The site on this Panacea domain-containing protein from Gammaproteobacteria posed a problem of mixed chemistry. Acidic side chains lay among aromatic and aliphatic ones across helices and loops, so a binder had to cover nonpolar surface without stranding the charges beside it.

Target sequence: MNVEKALDVMHYFVNKLGGVTTDVKLMKLMYFADRKALLDTGFPITDDSYYIMNRGPILSSSLDLINHCPEEFLSVFENPTNKNEGGYPVKEINLRRDSVRQHDYLAEIEMEILDEIFNELGGMTTNEIVRYAHNDNFCPEWNFPEGRAKPLPIDAILHAHGVAREEAINIVQDINYYR

Starting minibinder, 69 residues: SDEEEEEIEIDEQVLERLERRAMAIKQRIELAMKRKNEETAEKLLKLFDKFLAEIPEVKKKIERQRRRQ

Folding the sequences together gives this model.
Amino acid sequence: MNVEKALDVMHYFVNKLGGVTTDVKLMKLMYFADRKALLDTGFPITDDSYYIMNRGPILSSSLDLINHCPEEFLSVFENPTNKNEGGYPVKEINLRRDSVRQHDYLAEIEMEILDEIFNELGGMTTNEIVRYAHNDNFCPEWNFPEGRAKPLPIDAILHAHGVAREEAINIVQDINYYR
Amino acid sequence: SDEEEEEIEIDEQVLERLERRAMAIKQRIELAMKRKNEETAEKLLKLFDKFLAEIPEVKKKIERQRRRQ
Repeated sequence: MNVEKALDVMHYFVNKLGGVTTDVKLMKLMYFADRKALLDTGFPITDDSYYIMNRGPILSSSLDLINHCPEEFLSVFENPTNKNEGGYPVKEINLRRDSVRQHDYLAEIEMEILDEIFNELGGMTTNEIVRYAHNDNFCPEWNFPEGRAKPLPIDAILHAHGVAREEAINIVQDINYYR
Repeated sequence: SDEEEEEIEIDEQVLERLERRAMAIKQRIELAMKRKNEETAEKLLKLFDKFLAEIPEVKKKIERQRRRQ
């Protein structure tokens, strides 16, 4: 995964949210943006891997940035702080005051997709977007039957959203070639 | 038939996604060239050429399906 591109996506959302959000909400916004890009264009925005977790899908390497706080992450965000939101633990993500990014790693079509996701979901609270991610109509690919994290491969996402098998194979092959 | 109309709808969705994929790849190529990332630009150019070749073939398939109705 290109860390600078992932940071551009994170900055894009957190900046539009007024400089603060939760790790849980940020992960959902990024997941649904990658999913929309995948369904609309055959490529996700990030080159991340997805996992199904208790509070919905996540992006594995992007979540590692939040949890491990490497220098690249801290050049954009303050150290996340542990909070409790609605009885559940979250990490609060704050932009640094001096953080300015031009989003040089994002294509125009990718920013359009980020805007569409923000317009649809950005106004939701953390608990609301988790409920959205648990809804079979909006996130049929989420299946958490045993309460443990499991990989969510791209072909499972495509299948859950009705992409024909032959097209799905071609999409996965092109993504693997590019990565 | 209903089966034939479903095939046309599926192929039209494939065409729309191919066109959006070509646009997305073109914009990624532009970013890679601006950043002088020659390896990424070369891979994306190969994918772009593939999609440019596929789009006319899917359009011809849809035209043949419509003529049979």

All structures and binding outcomes here were predicted, not measured. A script chose the mutations and applied them to the best design so far, called the parent. Mutations always refer to the binder.

## Design 1: I25R/K46L

Binder I25, in helix 1, rested against target F43, while K46, in helix 2, grazed target Y177. I25R/K46L was predicted to weaken the interaction greatly. No reliable binding pose emerged. Placing a charge against the phenylalanine ring may have been costly, although the mutations were not separated.

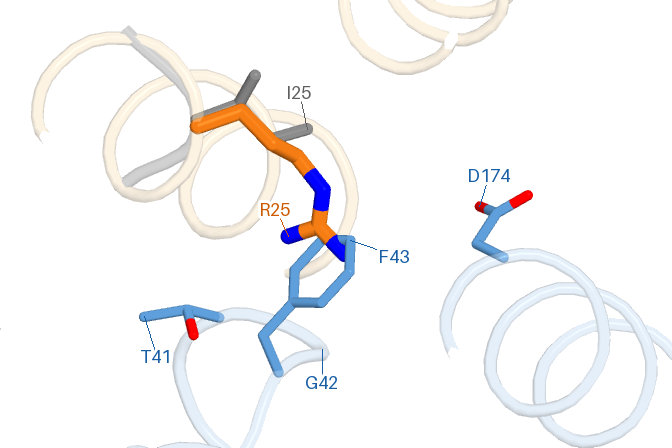
I25R laid onto the parent's pose near target F43 and D174, with the old side chain gray, the new one orange and target residues blue. Here and below, any dashes link polar atoms that lie close in one sampled model; a bond that most other predictions lack is treated as absent in the text.

## Design 2: R28N/L31A

Binder R28 formed a salt bridge with target E110 and a hydrogen bond to the target's P44 backbone, despite the like charge of target K5 nearby. Binder L31 lay against target L106 and A107. Predicted affinity following R28N/L31A turned out lower. The asparagine only brushed the target and the alanine made no lasting contact, suggesting that both were too short.

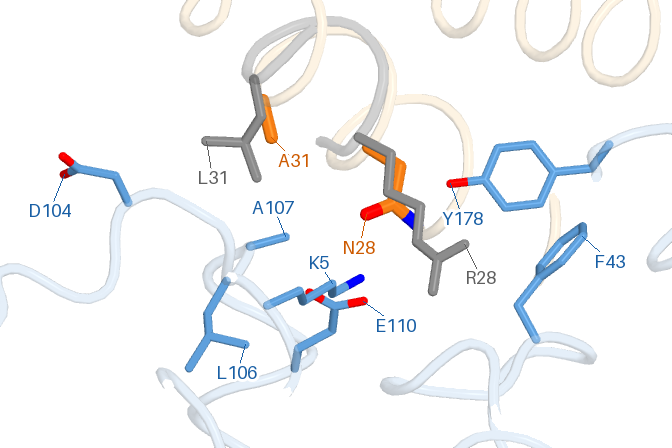
R28N/L31A near target K5, L106, A107 and E110.

## Design 3: I10V/K43F

Binder I10 had no stable partner, and K43 lay along target Y177. With the parent as the baseline, I10V/K43F sharply lowered computed affinity. The binder could not be placed with confidence, leaving no contacts to explain the loss.

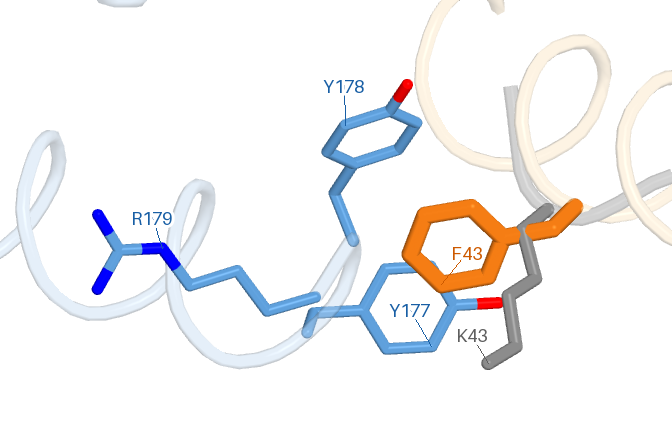
K43F laid onto the parent's pose beside target Y177, Y178 and R179.

## Design 4: L31I

The parent was still the starting design, whose L31 touched target L106 and A107. Predicted affinity for L31I was classed as improved, and this design became the parent. Isoleucine kept both contacts and added target Y105. Since the two side chains are equal in size, branching nearer the backbone probably suited this loop better.

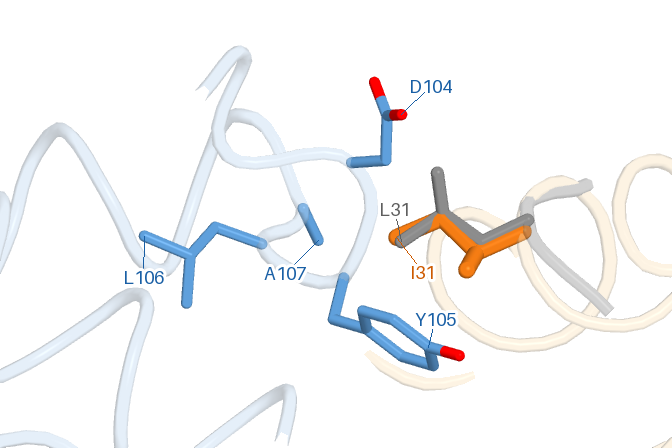
L31I beside target Y105, L106 and A107.

## Design 5: Q27R/R28E

Binder Q27 hydrogen-bonded to the backbone of target E108 and I109, while R28 engaged target P44, E110 and, in this parent, Y178. Q27R/R28E severely weakened the modelled interaction, and no dependable pose was found. Glutamate would have faced the like charge of target E110, and arginine may have been too long to preserve the glutamine's backbone bonds. Either could account for the loss.

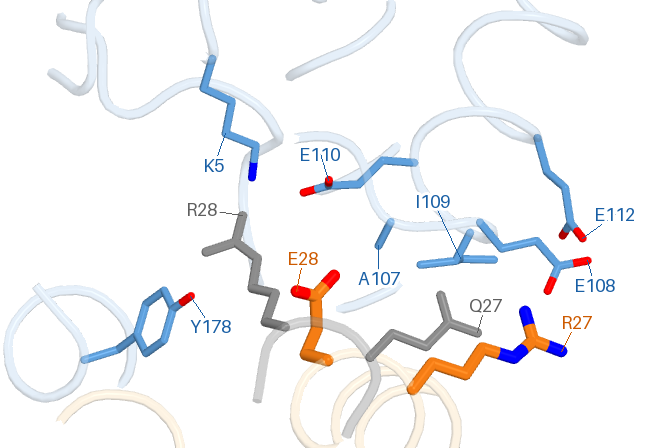
Q27R/R28E near target K5, E108, I109 and E110.

## Design 6: A24M/Q27N/K43E/F51G

Binder A24 touched target T41 and I109, and Q27 bonded to the target's E108 and I109 backbone. In helix 2, K43 met target Y177 and F51 skimmed target F43 and D174. Computed affinity following A24M/Q27N/K43E/F51G came out lower.

Methionine additionally reached target E110 and glutamate hydrogen-bonded to target Y177, but asparagine lost the backbone bonds and glycine made no steady contact. Those losses, or glycine's tendency to destabilize helices, may have outweighed the gains.

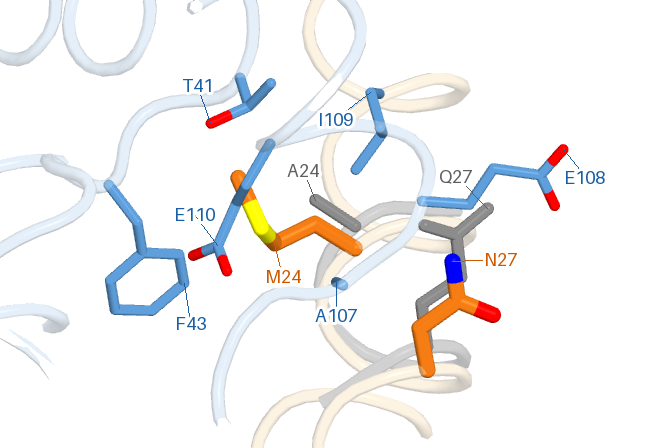
A24M/Q27N near target T41, A107, I109 and E110.

## Design 7: K43V

Binder K43, which leaned on target Y177, was mutated alone. Relative to the parent, K43V lowered predicted affinity. Valine touched both Y177 and Y178 of the target, while binder I31 lost its contact with target L106. The local contacts did not explain the decline. Lysine may have been preferred for its charge near an acidic target or its greater compatibility with a helix.

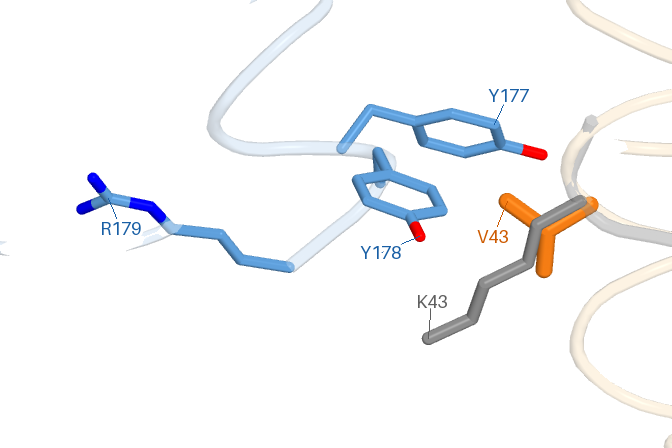
K43V beside target Y177, Y178 and R179.

## Design 8: I10T/R20N

Binder I10 made no persistent contact, and R20 formed a salt bridge with target D40. I10T/R20N was predicted to strengthen the interaction, and both mutations were carried forward.

Threonine remained unengaged, whereas asparagine hydrogen-bonded to the target's D40 backbone and touched T41. Binder R17 also settled against these residues and bonded to the backbone of target L39. A closer fit to this stretch plausibly outweighed the salt bridge, though R20N was not tested alone.

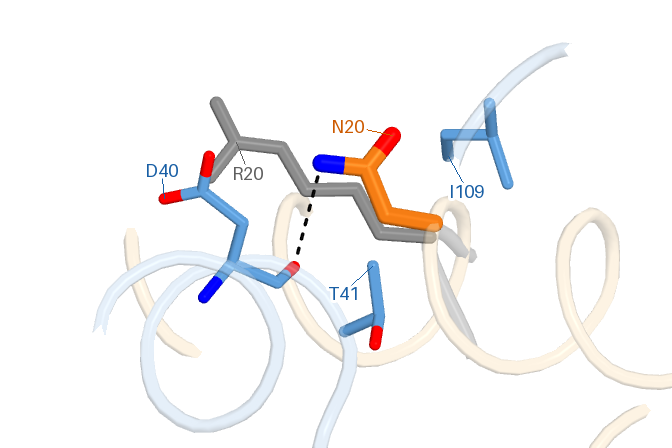
R20N near target D40, T41 and I109.

## Design 9: D11S/T40Q

Binder D11 had no regular partner, and binder T40 rested on target Y178. Predicted affinity following D11S/T40Q turned out essentially unchanged, so the parent was retained. Glutamine bonded to the backbone of target Y178, and binder K43 and L47 also gained contact with that tyrosine, but the added contacts brought no evident benefit.

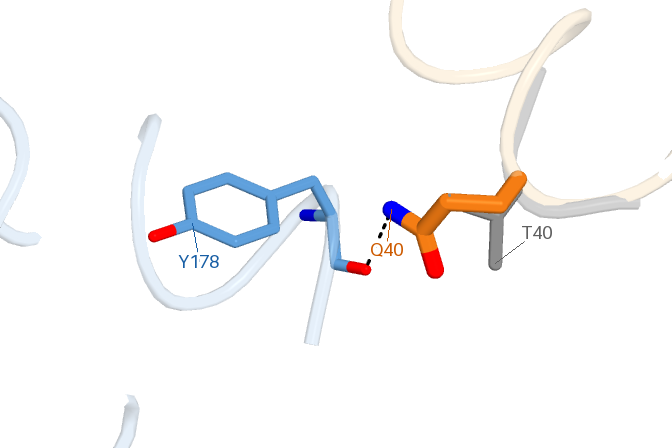
T40Q beside target Y178.

## Design 10: R17T/I25L

Binder R17 spanned the target from the L39 backbone, D40 and T41 to a salt bridge with E167. Binder I25 touched target F43. Against the parent, R17T/I25L greatly lowered modelled affinity. Leucine still met target F43, but threonine retained none of the arginine's contacts, and binder F51 lost touch with target D174. Removal of the long, charged arginine seemed the likelier cause.

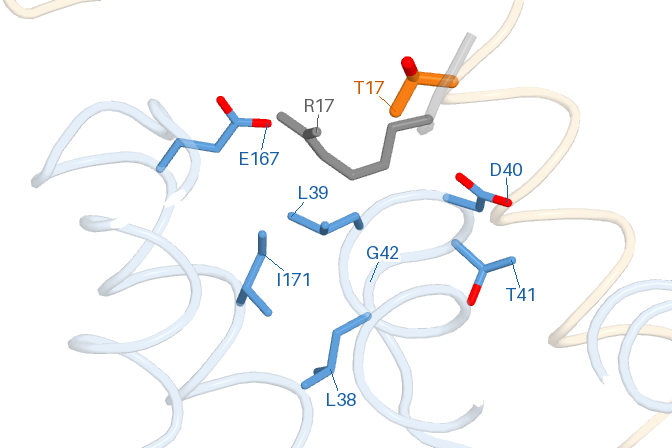
R17T near target L39, D40, T41 and E167.

## Design 11: T10Y

Binder T10 made no sustained contact with the target. Predicted affinity for T10Y was classed as compromised. Tyrosine found no partner either, and binder R17 lost its contacts with target L39, D40 and T41. In this parent, the cost may therefore have been indirect.

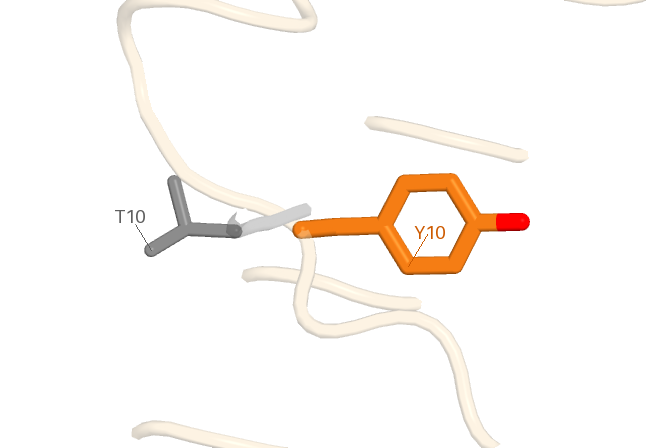
T10Y, with the old binder laid onto the new pose and no target residue close enough to draw.

## Design 12: A24L/K61V

Binder A24 touched only target T41 in this parent, and K61 had no stable target contact. A24L/K61V strengthened the computed interaction, and the design became the parent.

Leucine reached target T41, F43, I109 and E110, while valine stayed unengaged. Binder L47 shifted from target F43 and D174 to Y178. Leucine probably filled nonpolar space that alanine had left open, although a contribution from K61V could not be excluded.

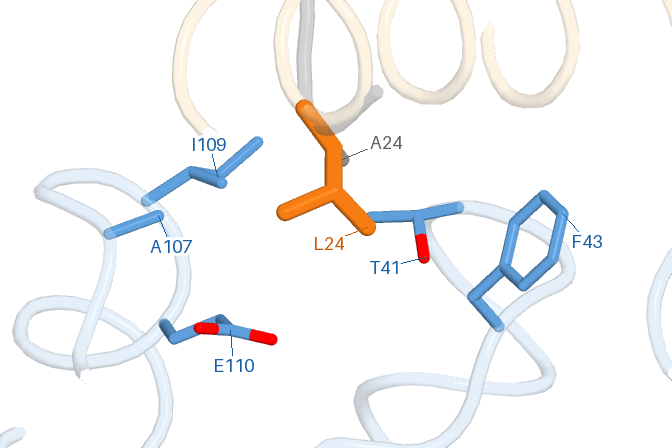
A24L among target T41, F43, I109 and E110.

## Design 13: T10Y/E12Q/R35M/K46Y

Binder T10 and E12 lacked steady partners, R35 lay against and hydrogen-bonded to target Y105, and K46 scarcely reached target Y177. Predicted affinity following T10Y/E12Q/R35M/K46Y turned out higher, and all four mutations were kept.

Binder M35 covered target D104 and Y105, binder Y46 rested on target Y177, and Q12 remained free. Binder Y10 now touched target A164 and hydrogen-bonded to its backbone and to target E167. Because T10Y alone had been unfavorable, its value apparently depended on the surrounding sequence, or the other mutations supplied the gain.

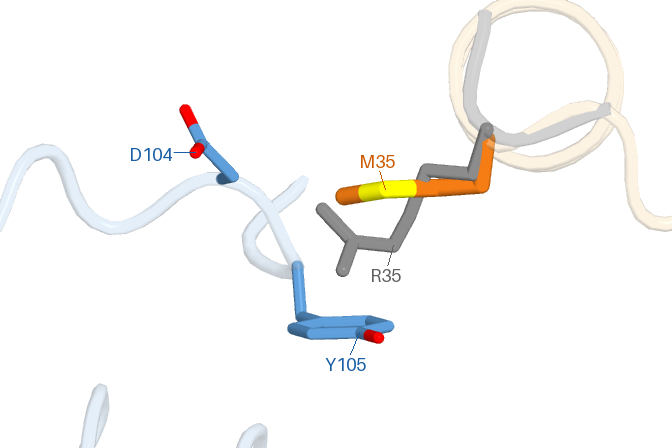
R35M beside target D104 and Y105.

## Design 14: Y10F/L24E/L44A/Y46F

Binder Y10 bonded to target A164 and E167, and L24 sat among target T41, F43, I109 and E110. Binder L44 and Y46 met target Y178 and Y177, respectively. Compared with the parent, Y10F/L24E/L44A/Y46F steeply lowered expected affinity, and no trustworthy pose remained. Burying a glutamate beside target E110 was a plausible cause, perhaps compounded by losing the Y10 hydroxyl and the bulk of L44.

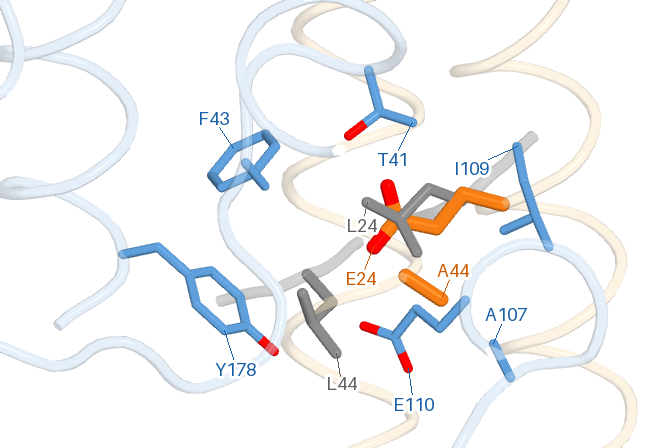
L24E/L44A near target F43, I109, E110 and Y178.

## Design 15: L24I/K50M

Binder L24 occupied the patch around target F43 and I109, and K50 formed a salt bridge with target D174. Predicted affinity for L24I/K50M was classed as severely compromised. Isoleucine kept the leucine's partners, but methionine made no lasting contact, and binder Y10 disengaged from target A164 and E167. The lost polar interactions offered one explanation, though the altered shape at position 24 could also have mattered.

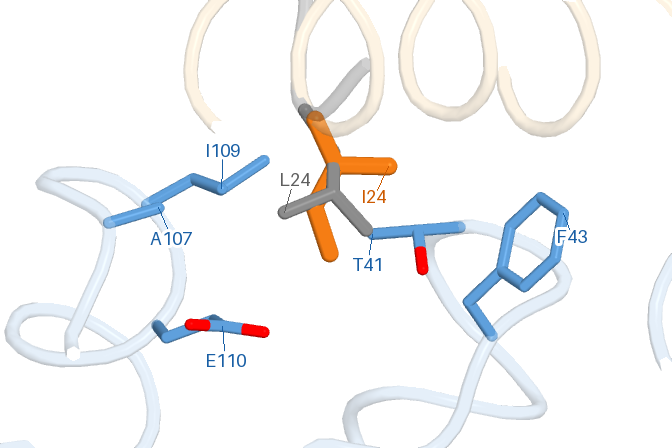
L24I among target T41, F43, I109 and E110.

## Design 16: L24F/R28K

Binder L24 lay in that same patch, while R28 linked the target's P44 backbone to its E110. L24F/R28K was predicted to weaken the interaction greatly.

Phenylalanine touched the same residues as leucine. Lysine kept the salt bridge and gained target Y178 but lost the backbone bond, and binder R17 released target L39 and T41. The larger ring may have displaced the helix, or lysine may have been unable to reproduce arginine's wider spread of hydrogen bonds.

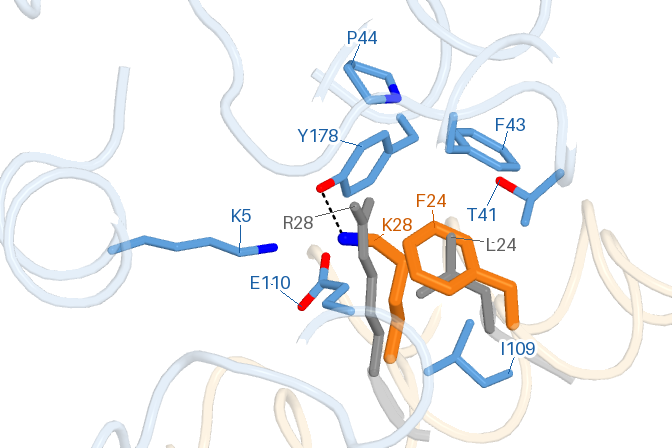
L24F/R28K near target F43, P44, E110 and Y178.

## Design 17: Y46F

Binder Y46 rested against target Y177. Computed affinity following Y46F turned out about the same, and the parent was retained. Phenylalanine preserved the contact, suggesting that the hydroxyl was dispensable and that this mutation had not driven the loss in design 14.

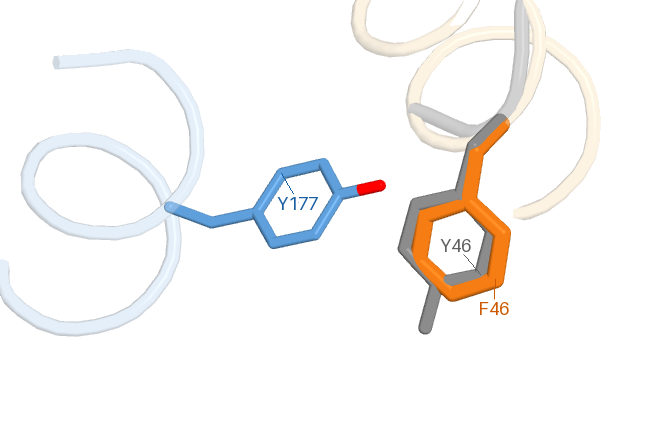
Y46F beside target Y177.

## The best design and what the predictions favored

Design 13 was the best overall, with predicted binding far stronger than at the start. It differed from the starting minibinder by I10Y/E12Q/R20N/A24L/L31I/R35M/K46Y/K61V, and its interface was modelled with confidence.

Final sequence: SDEEEEEIEYDQQVLERLENRAMLIKQRIEIAMKMKNEETAEKLLYLFDKFLAEIPEVKKVIERQRRRQ

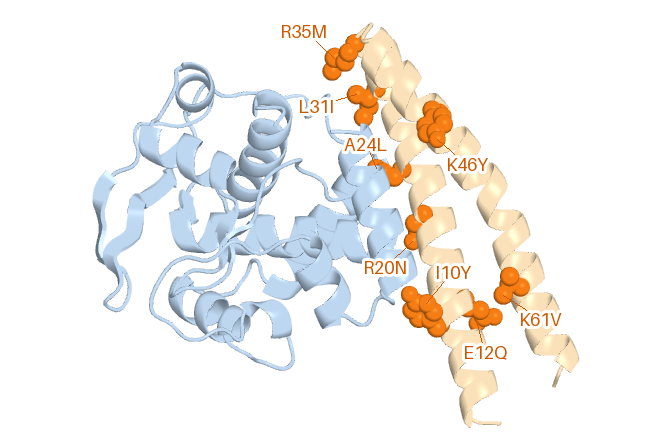
The final complex, with the target pale blue, the binder pale orange and side chains that differ from the start as orange spheres.

Helix 1 carried most of the interface. There the predictions favored medium-sized nonpolar side chains: L24 and I25 against target F43, and I31 and M35 against the target's Y105 loop. Only L31I showed a gain in isolation. The favored polar residues all reached the target's backbone: binder R17 and R28, which also paired with target E167 and E110, together with N20 and Q27. Binder Y10 extended the interface only in some sequence contexts.

On helix 2, the predictions favored keeping K43 beside target Y177, L44 and L47 against the target's Y178 and Y177, and K50 opposite target D174. Either tyrosine or phenylalanine served at binder position 46. They disfavored valine at binder position 43 and, on the less certain evidence of combined mutations, charges at 24 or 25, replacements for L24 or K50, an acid at 28, and shorter side chains at 17, 27, 28 or 31.